Client: The target is a bacterial pentapeptide repeat-containing protein: MLRQEDVDSFNASRDSLDTTELTGGDYRGRDLRKMNARGLDFSNAYFRNCDLSGIDFRETNLEGASLMDAKVSGVYFPAELSADEIRLSLDHGTRLRYTQS

The starting minibinder is: SKERIRLTILAVESFRDFDSAEDAIKFFKKVVKEFSGSKKAVKLAKEILKLTKKVGLSLSPGHAKEINKLLKQLKKALRAQ

Here is the predicted structure of the unmutated complex.
Amino acid sequence: MLRQEDVDSFNASRDSLDTTELTGGDYRGRDLRKMNARGLDFSNAYFRNCDLSGIDFRETNLEGASLMDAKVSGVYFPAELSADEIRLSLDHGTRLRYTQS
Amino acid sequence: SKERIRLTILAVESFRDFDSAEDAIKFFKKVVKEFSGSKKAVKLAKEILKLTKKVGLSLSPGHAKEINKLLKQLKKALRAQ
Repeated sequence: MLRQEDVDSFNASRDSLDTTELTGGDYRGRDLRKMNARGLDFSNAYFRNCDLSGIDFRETNLEGASLMDAKVSGVYFPAELSADEIRLSLDHGTRLRYTQS
Repeated sequence: SKERIRLTILAVESFRDFDSAEDAIKFFKKVVKEFSGSKKAVKLAKEILKLTKKVGLSLSPGHAKEINKLLKQLKKALRAQ
């Protein structure tokens, strides 16, 4: 499980992760700042009350993840996520849906 | 405000995408409070709230049909605000 004290260890070992180990994961309430999210599959993950500030998710699968009350200052979101989807998830905990239009 | 109404409608359209029944319940409780000036919106939100408390977000086909009808009517009532 990711914790603030474990982010450096996570970054060092992330290339050995099974792609399914992160999907649907419960990260609620964690400080995940400085996490290297490139290429990771966080689909359906629970980021409620997380500090995600500054994370680059542009090459991360966030489809179905939820962000209620997360801190997202300086986050780079995948281009497939509209500002409306992000705001709904932050405000109401809805699952993120990628747009295809 | 127009922006608040627009975002509320989008959240109504995202009913099945709520992370949990508890989040959906919190959302519809907010609709009841924030749109208390609309008898139609309040009635519809309370019906949705009652059904969500009873069956959660795992809907049988019959409950799905009922919820979708209520959600469509609620969106219409909110647009009239």

Consultant: Every structure and binding outcome here is predicted by computation, and none is measured.

Client: If the binder's Phe27 goes to His, what do you anticipate for binding?

Consultant: A predicted decline. Phe27, in the binder's second helix, rests against the target's His92, and with histidine there the complex cannot be modelled reliably. The smaller, more polar ring may be a poorer partner for His92. Phe27 stays.

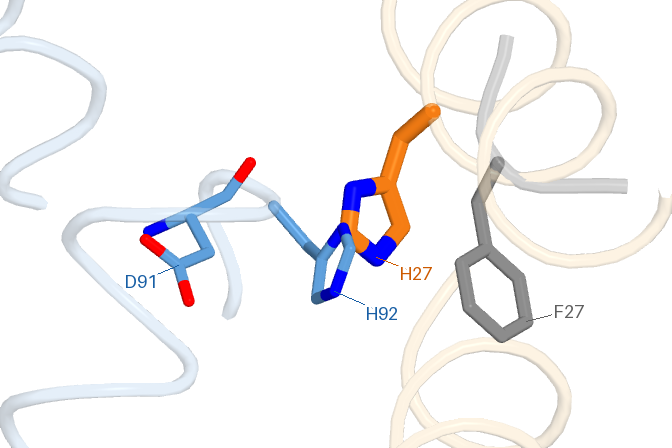
Phe27 to His, overlaid on the earlier pose, with the old side chain gray, the new one orange and target residues Asp91 and His92 blue. Dashes in these pictures mark polar contacts in a single prediction; the text goes by what most predictions agree on, which may be fewer bonds.

Client: Is the Asp19 to Trp design a stronger or weaker binder than the best design so far?

Consultant: Neither; it is predicted to bind equivalently. Both residues at this loop position lie against the target's Tyr46 and Ser66 and share a backbone hydrogen bond with its Gly93. Tryptophan loses the hydrogen bond to Ser66, but forms one to the target's Asn44 backbone and touches its Arg95, while binder Asp23 gains one to Tyr46. These changes may cancel out, and the mutation is dropped.

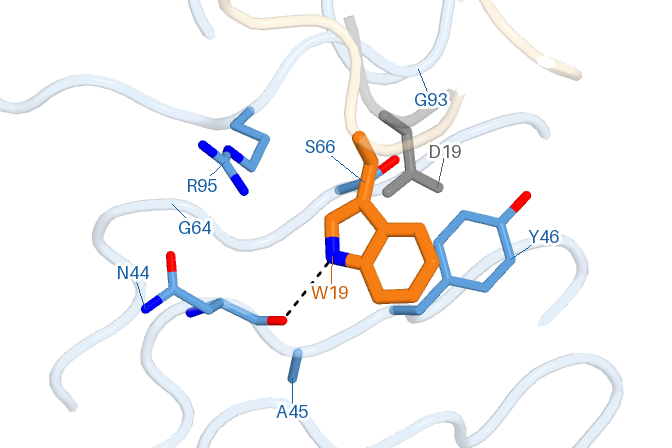
Asp19 to Trp, with target Asn44, Tyr46, Ser66, Gly93 and Arg95.

Client: Tell me whether Ala11 to Gly leaves binding better or worse.

Consultant: Worse, by prediction. Ala11, in the binder's first helix, only grazes the target's Leu88 and His92, yet the glycine design finds no dependable placement. Glycine may loosen the helix as well as removing that small contact, so Ala11 remains.

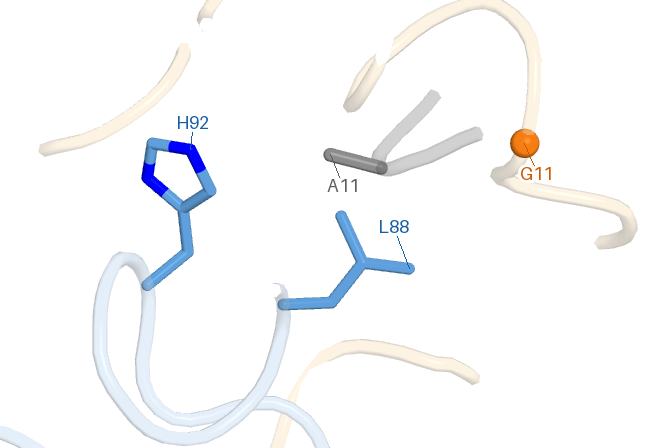
Ala11 to Gly, overlaid on the earlier pose beside target Leu88 and His92.

Client: Pick the word for binding with Asp19 to Glu: stronger or weaker?

Consultant: Stronger, by a large predicted margin. Glutamate preserves aspartate's contacts with the target's Tyr46, Ser66 and Gly93 and adds salt bridges to its Arg28 and Arg48. The extra methylene seems to bring the charge within their reach, though that need not be the whole explanation. This becomes the best design so far.

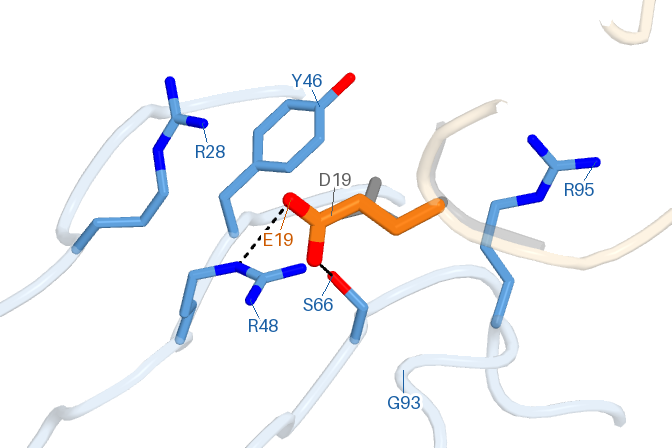
Asp19 to Glu, with target Arg28, Tyr46, Arg48, Ser66 and Gly93.

Client: On that design, what would you expect from Asp17 to Tyr?

Consultant: An improvement in predicted binding. At the end of the first helix, Asp17 forms a salt bridge with the target's Arg97 and a backbone hydrogen bond with its Arg95. Tyrosine retains the backbone bond and lies against Arg97, while binder Ser14 stops packing against target Thr94. An aromatic ring plausibly suits arginine's long chain and flat charged group. Tyr17 is carried forward.

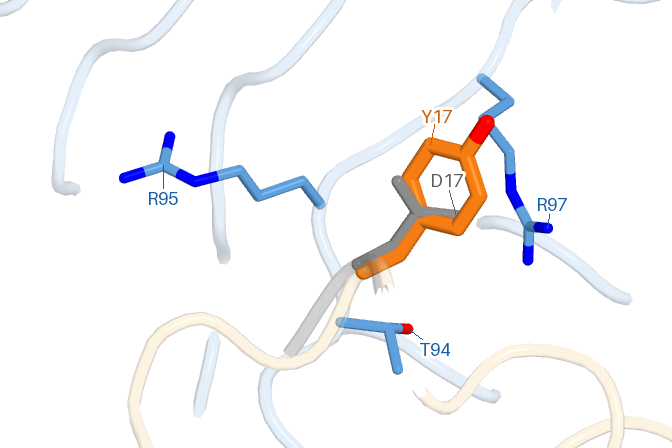
Asp17 to Tyr, with target Thr94, Arg95 and Arg97.

Client: Does Leu49 to Ile make a stronger binder or a weaker one?

Consultant: Neither; modelled binding is about equal. This position in the binder's third helix has no consistent contact with the target with either of these similar side chains. Leu49 stays.

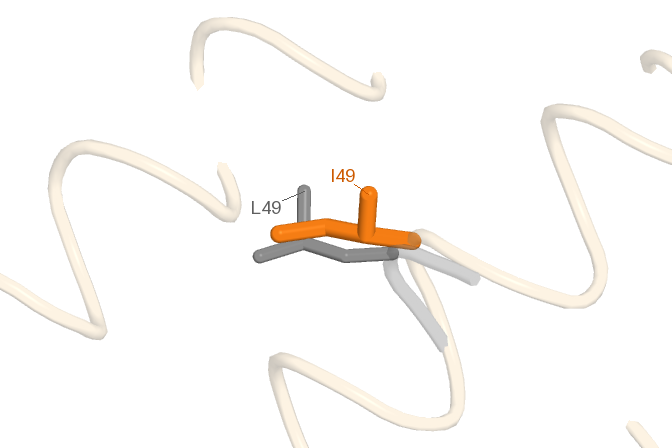
Leu49 to Ile, with no target residue near enough to draw.

Client: Is binding better or worse after Phe18 to Arg?

Consultant: Far worse, the prediction says. Phe18, in the binder's loop, nestles against the target's His92 and Thr94, and with arginine no credible complex emerges. Losing the ring and bringing positive charge to an arginine-rich surface could both contribute. Phe18 is retained.

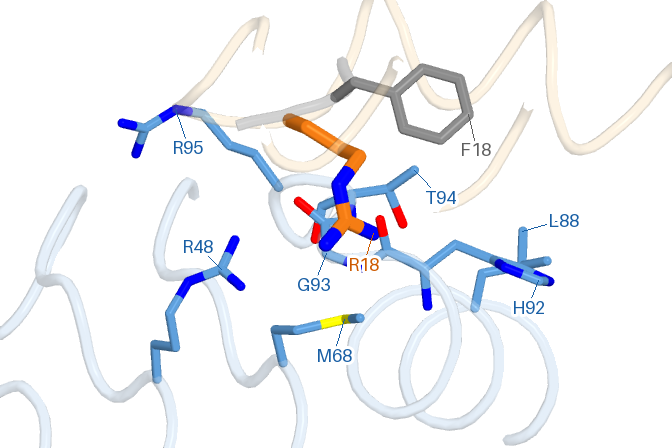
Phe18 to Arg, overlaid on the earlier pose near target Arg48, His92, Thr94 and Arg95.

Client: Stronger or weaker for Asp23 to Glu?

Consultant: Weaker, as modelled. Either acid at this second-helix position forms a salt bridge with the target's Arg48, but with glutamate, binder Phe18 loses its contact with target His92. The longer side chain may disturb the neighbouring packing, and it is not adopted.

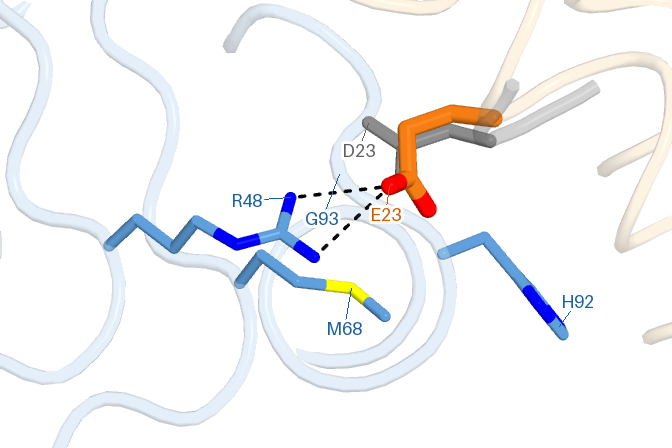
Asp23 to Glu, with target Arg48, Met68, His92 and Gly93.

Client: What outcome would you anticipate for Ser14 to Tyr?

Consultant: A steep decline in predicted binding. Ser14, in the first helix, hydrogen bonds to the target's Arg97, whereas the tyrosine design cannot be placed with any certainty. The bulky ring probably lacks room where serine fits, so Ser14 stays.

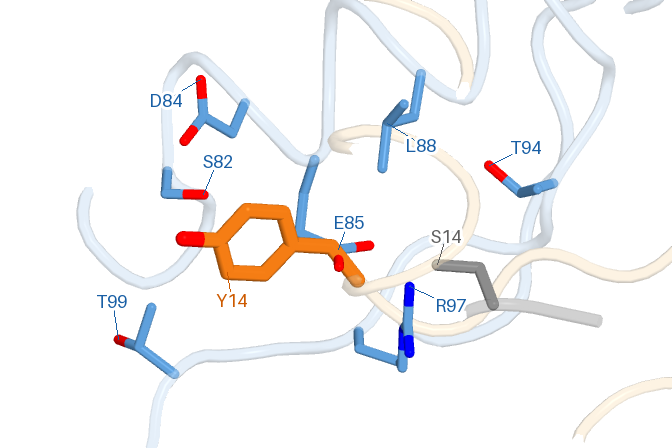
Ser14 to Tyr, overlaid on the earlier pose near target Glu85, Leu88, Thr94 and Arg97.

Client: Which describes the Glu19 to Asn design, a stronger binder or a weaker one?

Consultant: Neither; the two are predicted to bind alike. Asparagine still touches the target's Tyr46 and hydrogen bonds to its Ser66, but lacks the Arg48 salt bridge and the Gly93 backbone bond. Elsewhere, binder Tyr17 and Lys26 gain contacts with target Arg95 and Met68 respectively, while binder Phe18 loses His92. The gains may compensate, so a negative charge here seems dispensable. Glu19 remains.

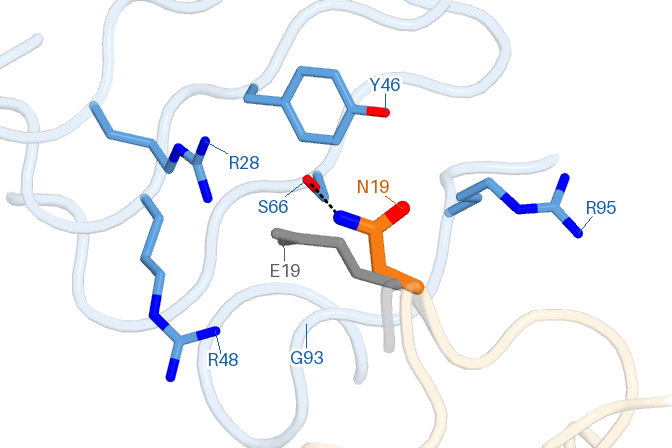
Glu19 to Asn, with target Arg28, Tyr46, Arg48, Ser66 and Gly93.

Client: Does Leu10 to Val leave binding better or worse?

Consultant: Worse in the prediction. In the best design so far, Leu10 in the first helix leans on the target's Asp84; valine meets its Leu88 instead. Binder Ala11 also settles against Leu88, and binder Phe18 gains a backbone hydrogen bond to target Arg95, so the contacts do not readily explain the decline. Valine's branching near the backbone may suit the helix less well. Leu10 is kept.

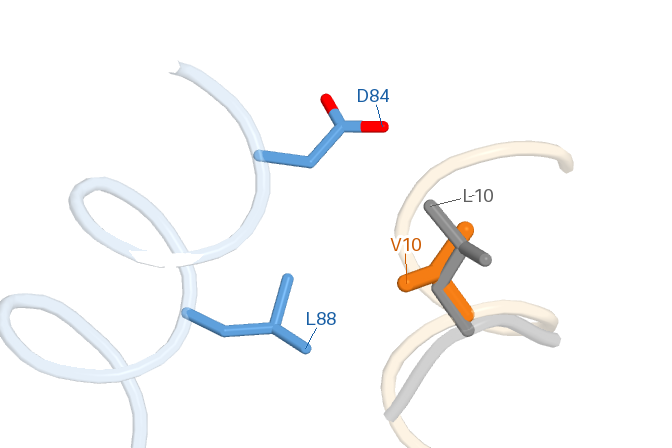
Leu10 to Val, with target Asp84 and Leu88.

Client: Which word fits Arg6 to Lys: stronger or weaker?

Consultant: Weaker is the prediction. From the first helix, Arg6 makes a salt bridge with the target's Asp84. Lysine hardly reaches that residue, and binder Glu3 now brings its own negative charge close to it. Arginine's longer reach and broader charged group probably matter, so it stays.

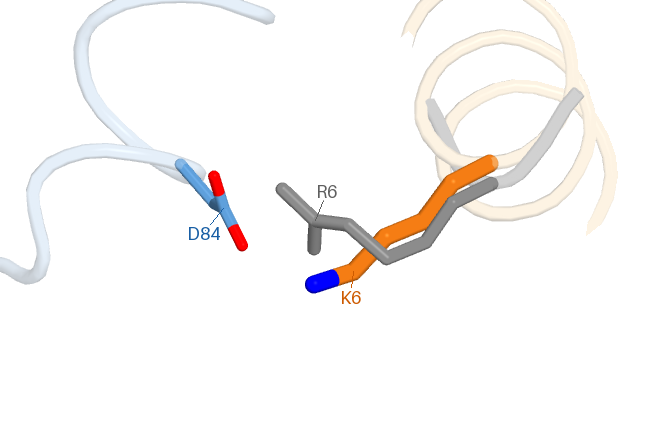
Arg6 to Lys, with target Asp84.

Client: What would Asp23 to Tyr do to binding?

Consultant: It brings a large predicted decline. The salt bridge to the target's Arg48 gives way to a hydrogen bond, and the ring presses against both Arg48 and target Met68. Despite those contacts, bulk seems unwelcome here, which would also fit the glutamate result. The mutation is set aside.

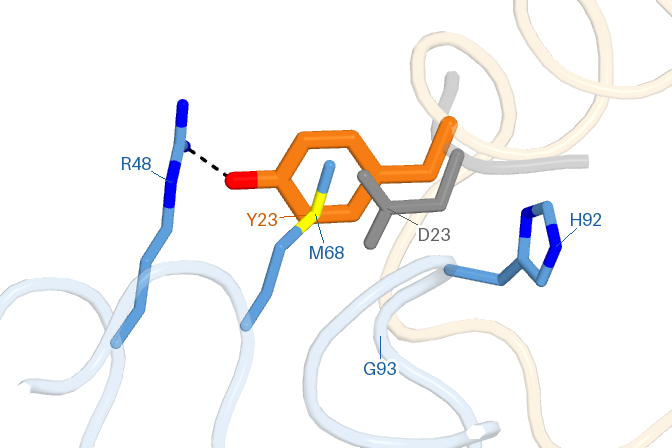
Asp23 to Tyr, with target Arg48, Met68, His92 and Gly93.

Client: Is Tyr17 to Thr stronger or weaker than the best design so far?

Consultant: A weaker binder, by prediction. Threonine preserves the backbone bond to the target's Arg95 and the contact with its Arg97, and even adds packing against Arg95, so the contacts offer no clear cause. A short, branched residue may cover Arg97 less well. Tyr17 stays.

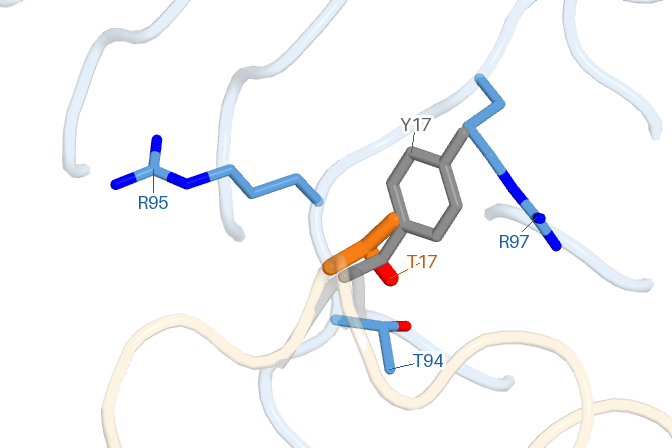
Tyr17 to Thr, with target Thr94, Arg95 and Arg97.

Client: Tell me whether Phe18 to Trp binds better or worse.

Consultant: Much worse, as computed. Phenylalanine fits against the target's His92 and Thr94, but tryptophan yields no trustworthy bound arrangement. Since arginine also fares badly, this spot appears to need phenylalanine's size and shape, and aromatic character alone is not enough. Phe18 remains.

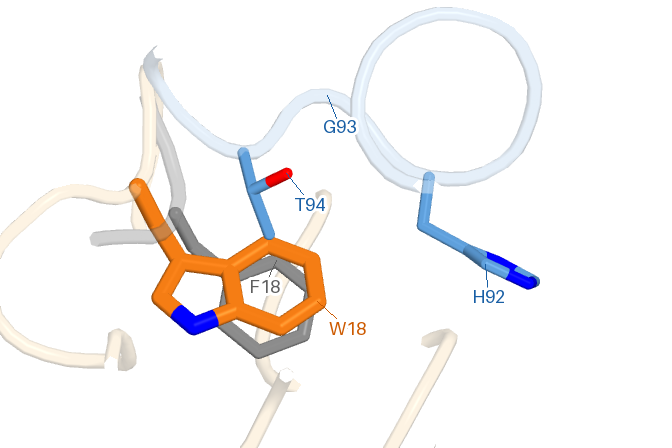
Phe18 to Trp, overlaid on the earlier pose beside target His92, Gly93 and Thr94.

Client: And Glu66 to Ala in the binder: stronger or weaker?

Consultant: Neither; predicted binding is about equal. This position in the fourth helix makes no lasting contact with the target before or after, which probably explains why its charge matters little. The mutation is not carried forward.

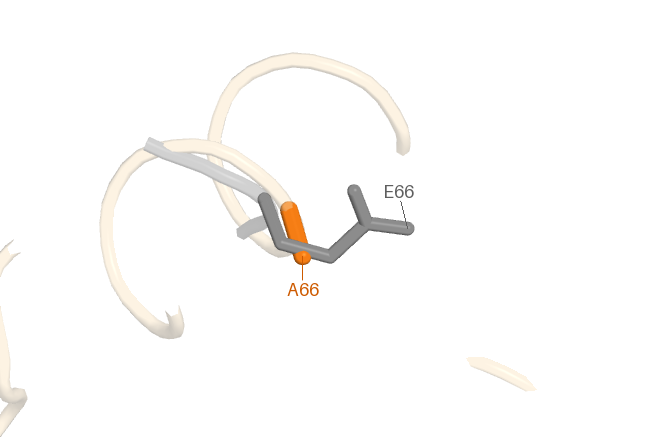
Glu66 to Ala, with no target residue close enough to show.

Client: What do you anticipate from Ala11 to Glu?

Consultant: A sharp fall in predicted binding. Where alanine just brushes the target's Leu88 and His92, glutamate packs against both and against its Thr94, to which it also hydrogen bonds. Burying a charge in this tight, partly nonpolar spot likely costs more than those contacts return. Ala11 is kept.

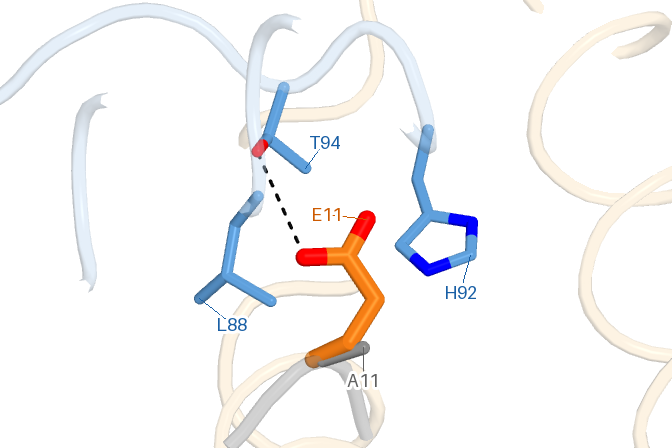
Ala11 to Glu, with target Leu88, His92 and Thr94.

Client: Does Asp23 to Ala give a stronger binder or a weaker one?

Consultant: A stronger one, in the prediction. Alanine gives up the salt bridge to the target's Arg48 and only skims its Met68 and His92. However, binder Glu22 now pairs with Arg48, and binder Glu19 gains packing against target Gly93. Considering glutamate and tyrosine too, a small residue here seems to let the surfaces settle while a neighbour supplies the charge. This is now the best design so far.

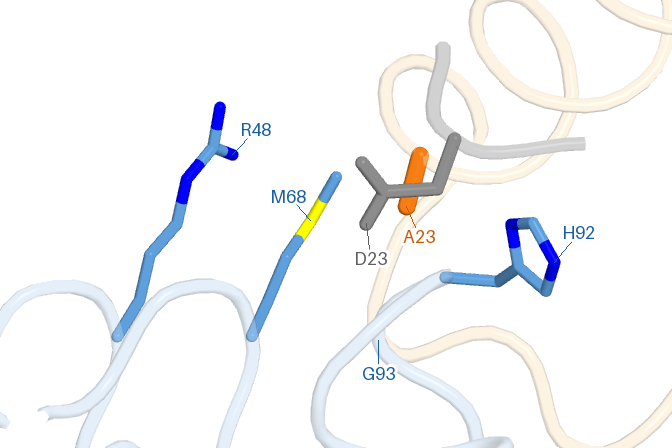
Asp23 to Ala, with target Arg48, Met68, His92 and Gly93.

Client: Does Tyr17 to Glu leave binding better or worse than that?

Consultant: Neither; modelled binding looks about equal. Like tyrosine, glutamate makes the backbone bond to the target's Arg95 and lies along its Arg97. Since the shorter aspartate and threonine both trail tyrosine, reach may matter more than a ring. Tyr17 stays.

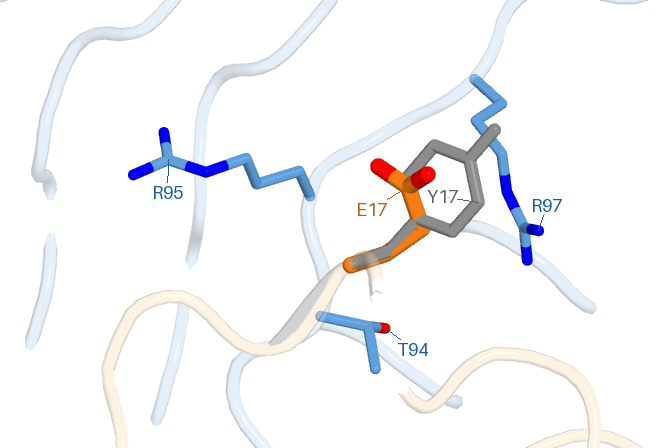
Tyr17 to Glu, with target Thr94, Arg95 and Arg97.

Client: Which design is best overall?

Consultant: The one combining Asp17 to Tyr, Asp19 to Glu and Asp23 to Ala. It is predicted to bind far better than the start, with a confidently modelled interface: SKERIRLTILAVESFRYFESAEAAIKFFKKVVKEFSGSKKAVKLAKEILKLTKKVGLSLSPGHAKEINKLLKQLKKALRAQ

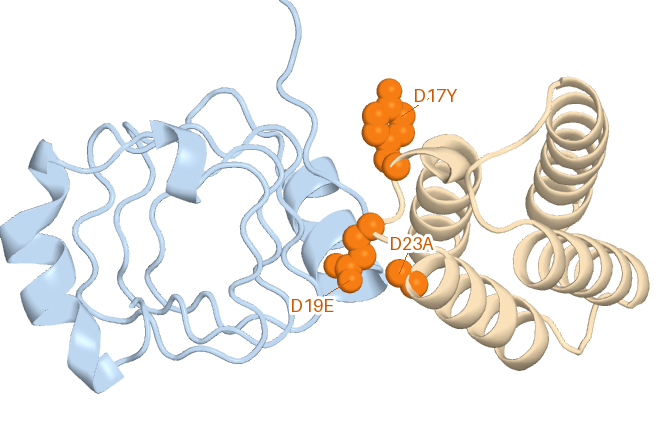
The whole final complex, with the target pale blue, the binder pale orange and the side chains that differ from the start as orange spheres.

Client: So what does this target want from a binder?

Consultant: Along the binder's first helix, the predictions favor arginine at 6 to pair with target Asp84, and leucine at 10 against Asp84 and Leu88. Binder Leu7 rests on target Arg87, though no mutation tests it. Small residues are preferred at 11 and 14: alanine, and a serine that bonds to target Arg97. Position 17 does best with a longer side chain, tyrosine or glutamate, along Arg97 while its backbone bonds to target Arg95.

In the loop, they favor phenylalanine at 18 against target His92 and Thr94, and glutamate or asparagine at 19 beside target Tyr46 and Ser66. In the second helix, they favor alanine at 23, with binder Glu22 engaging target Arg48, and phenylalanine at 27 against His92.

They argue against glycine or glutamate at 11, bulk at 14 or 23, and arginine or tryptophan at 18. Even conservative swaps at 6 and 10 weaken predicted binding. Fit appears to count for more than added contacts on this surface.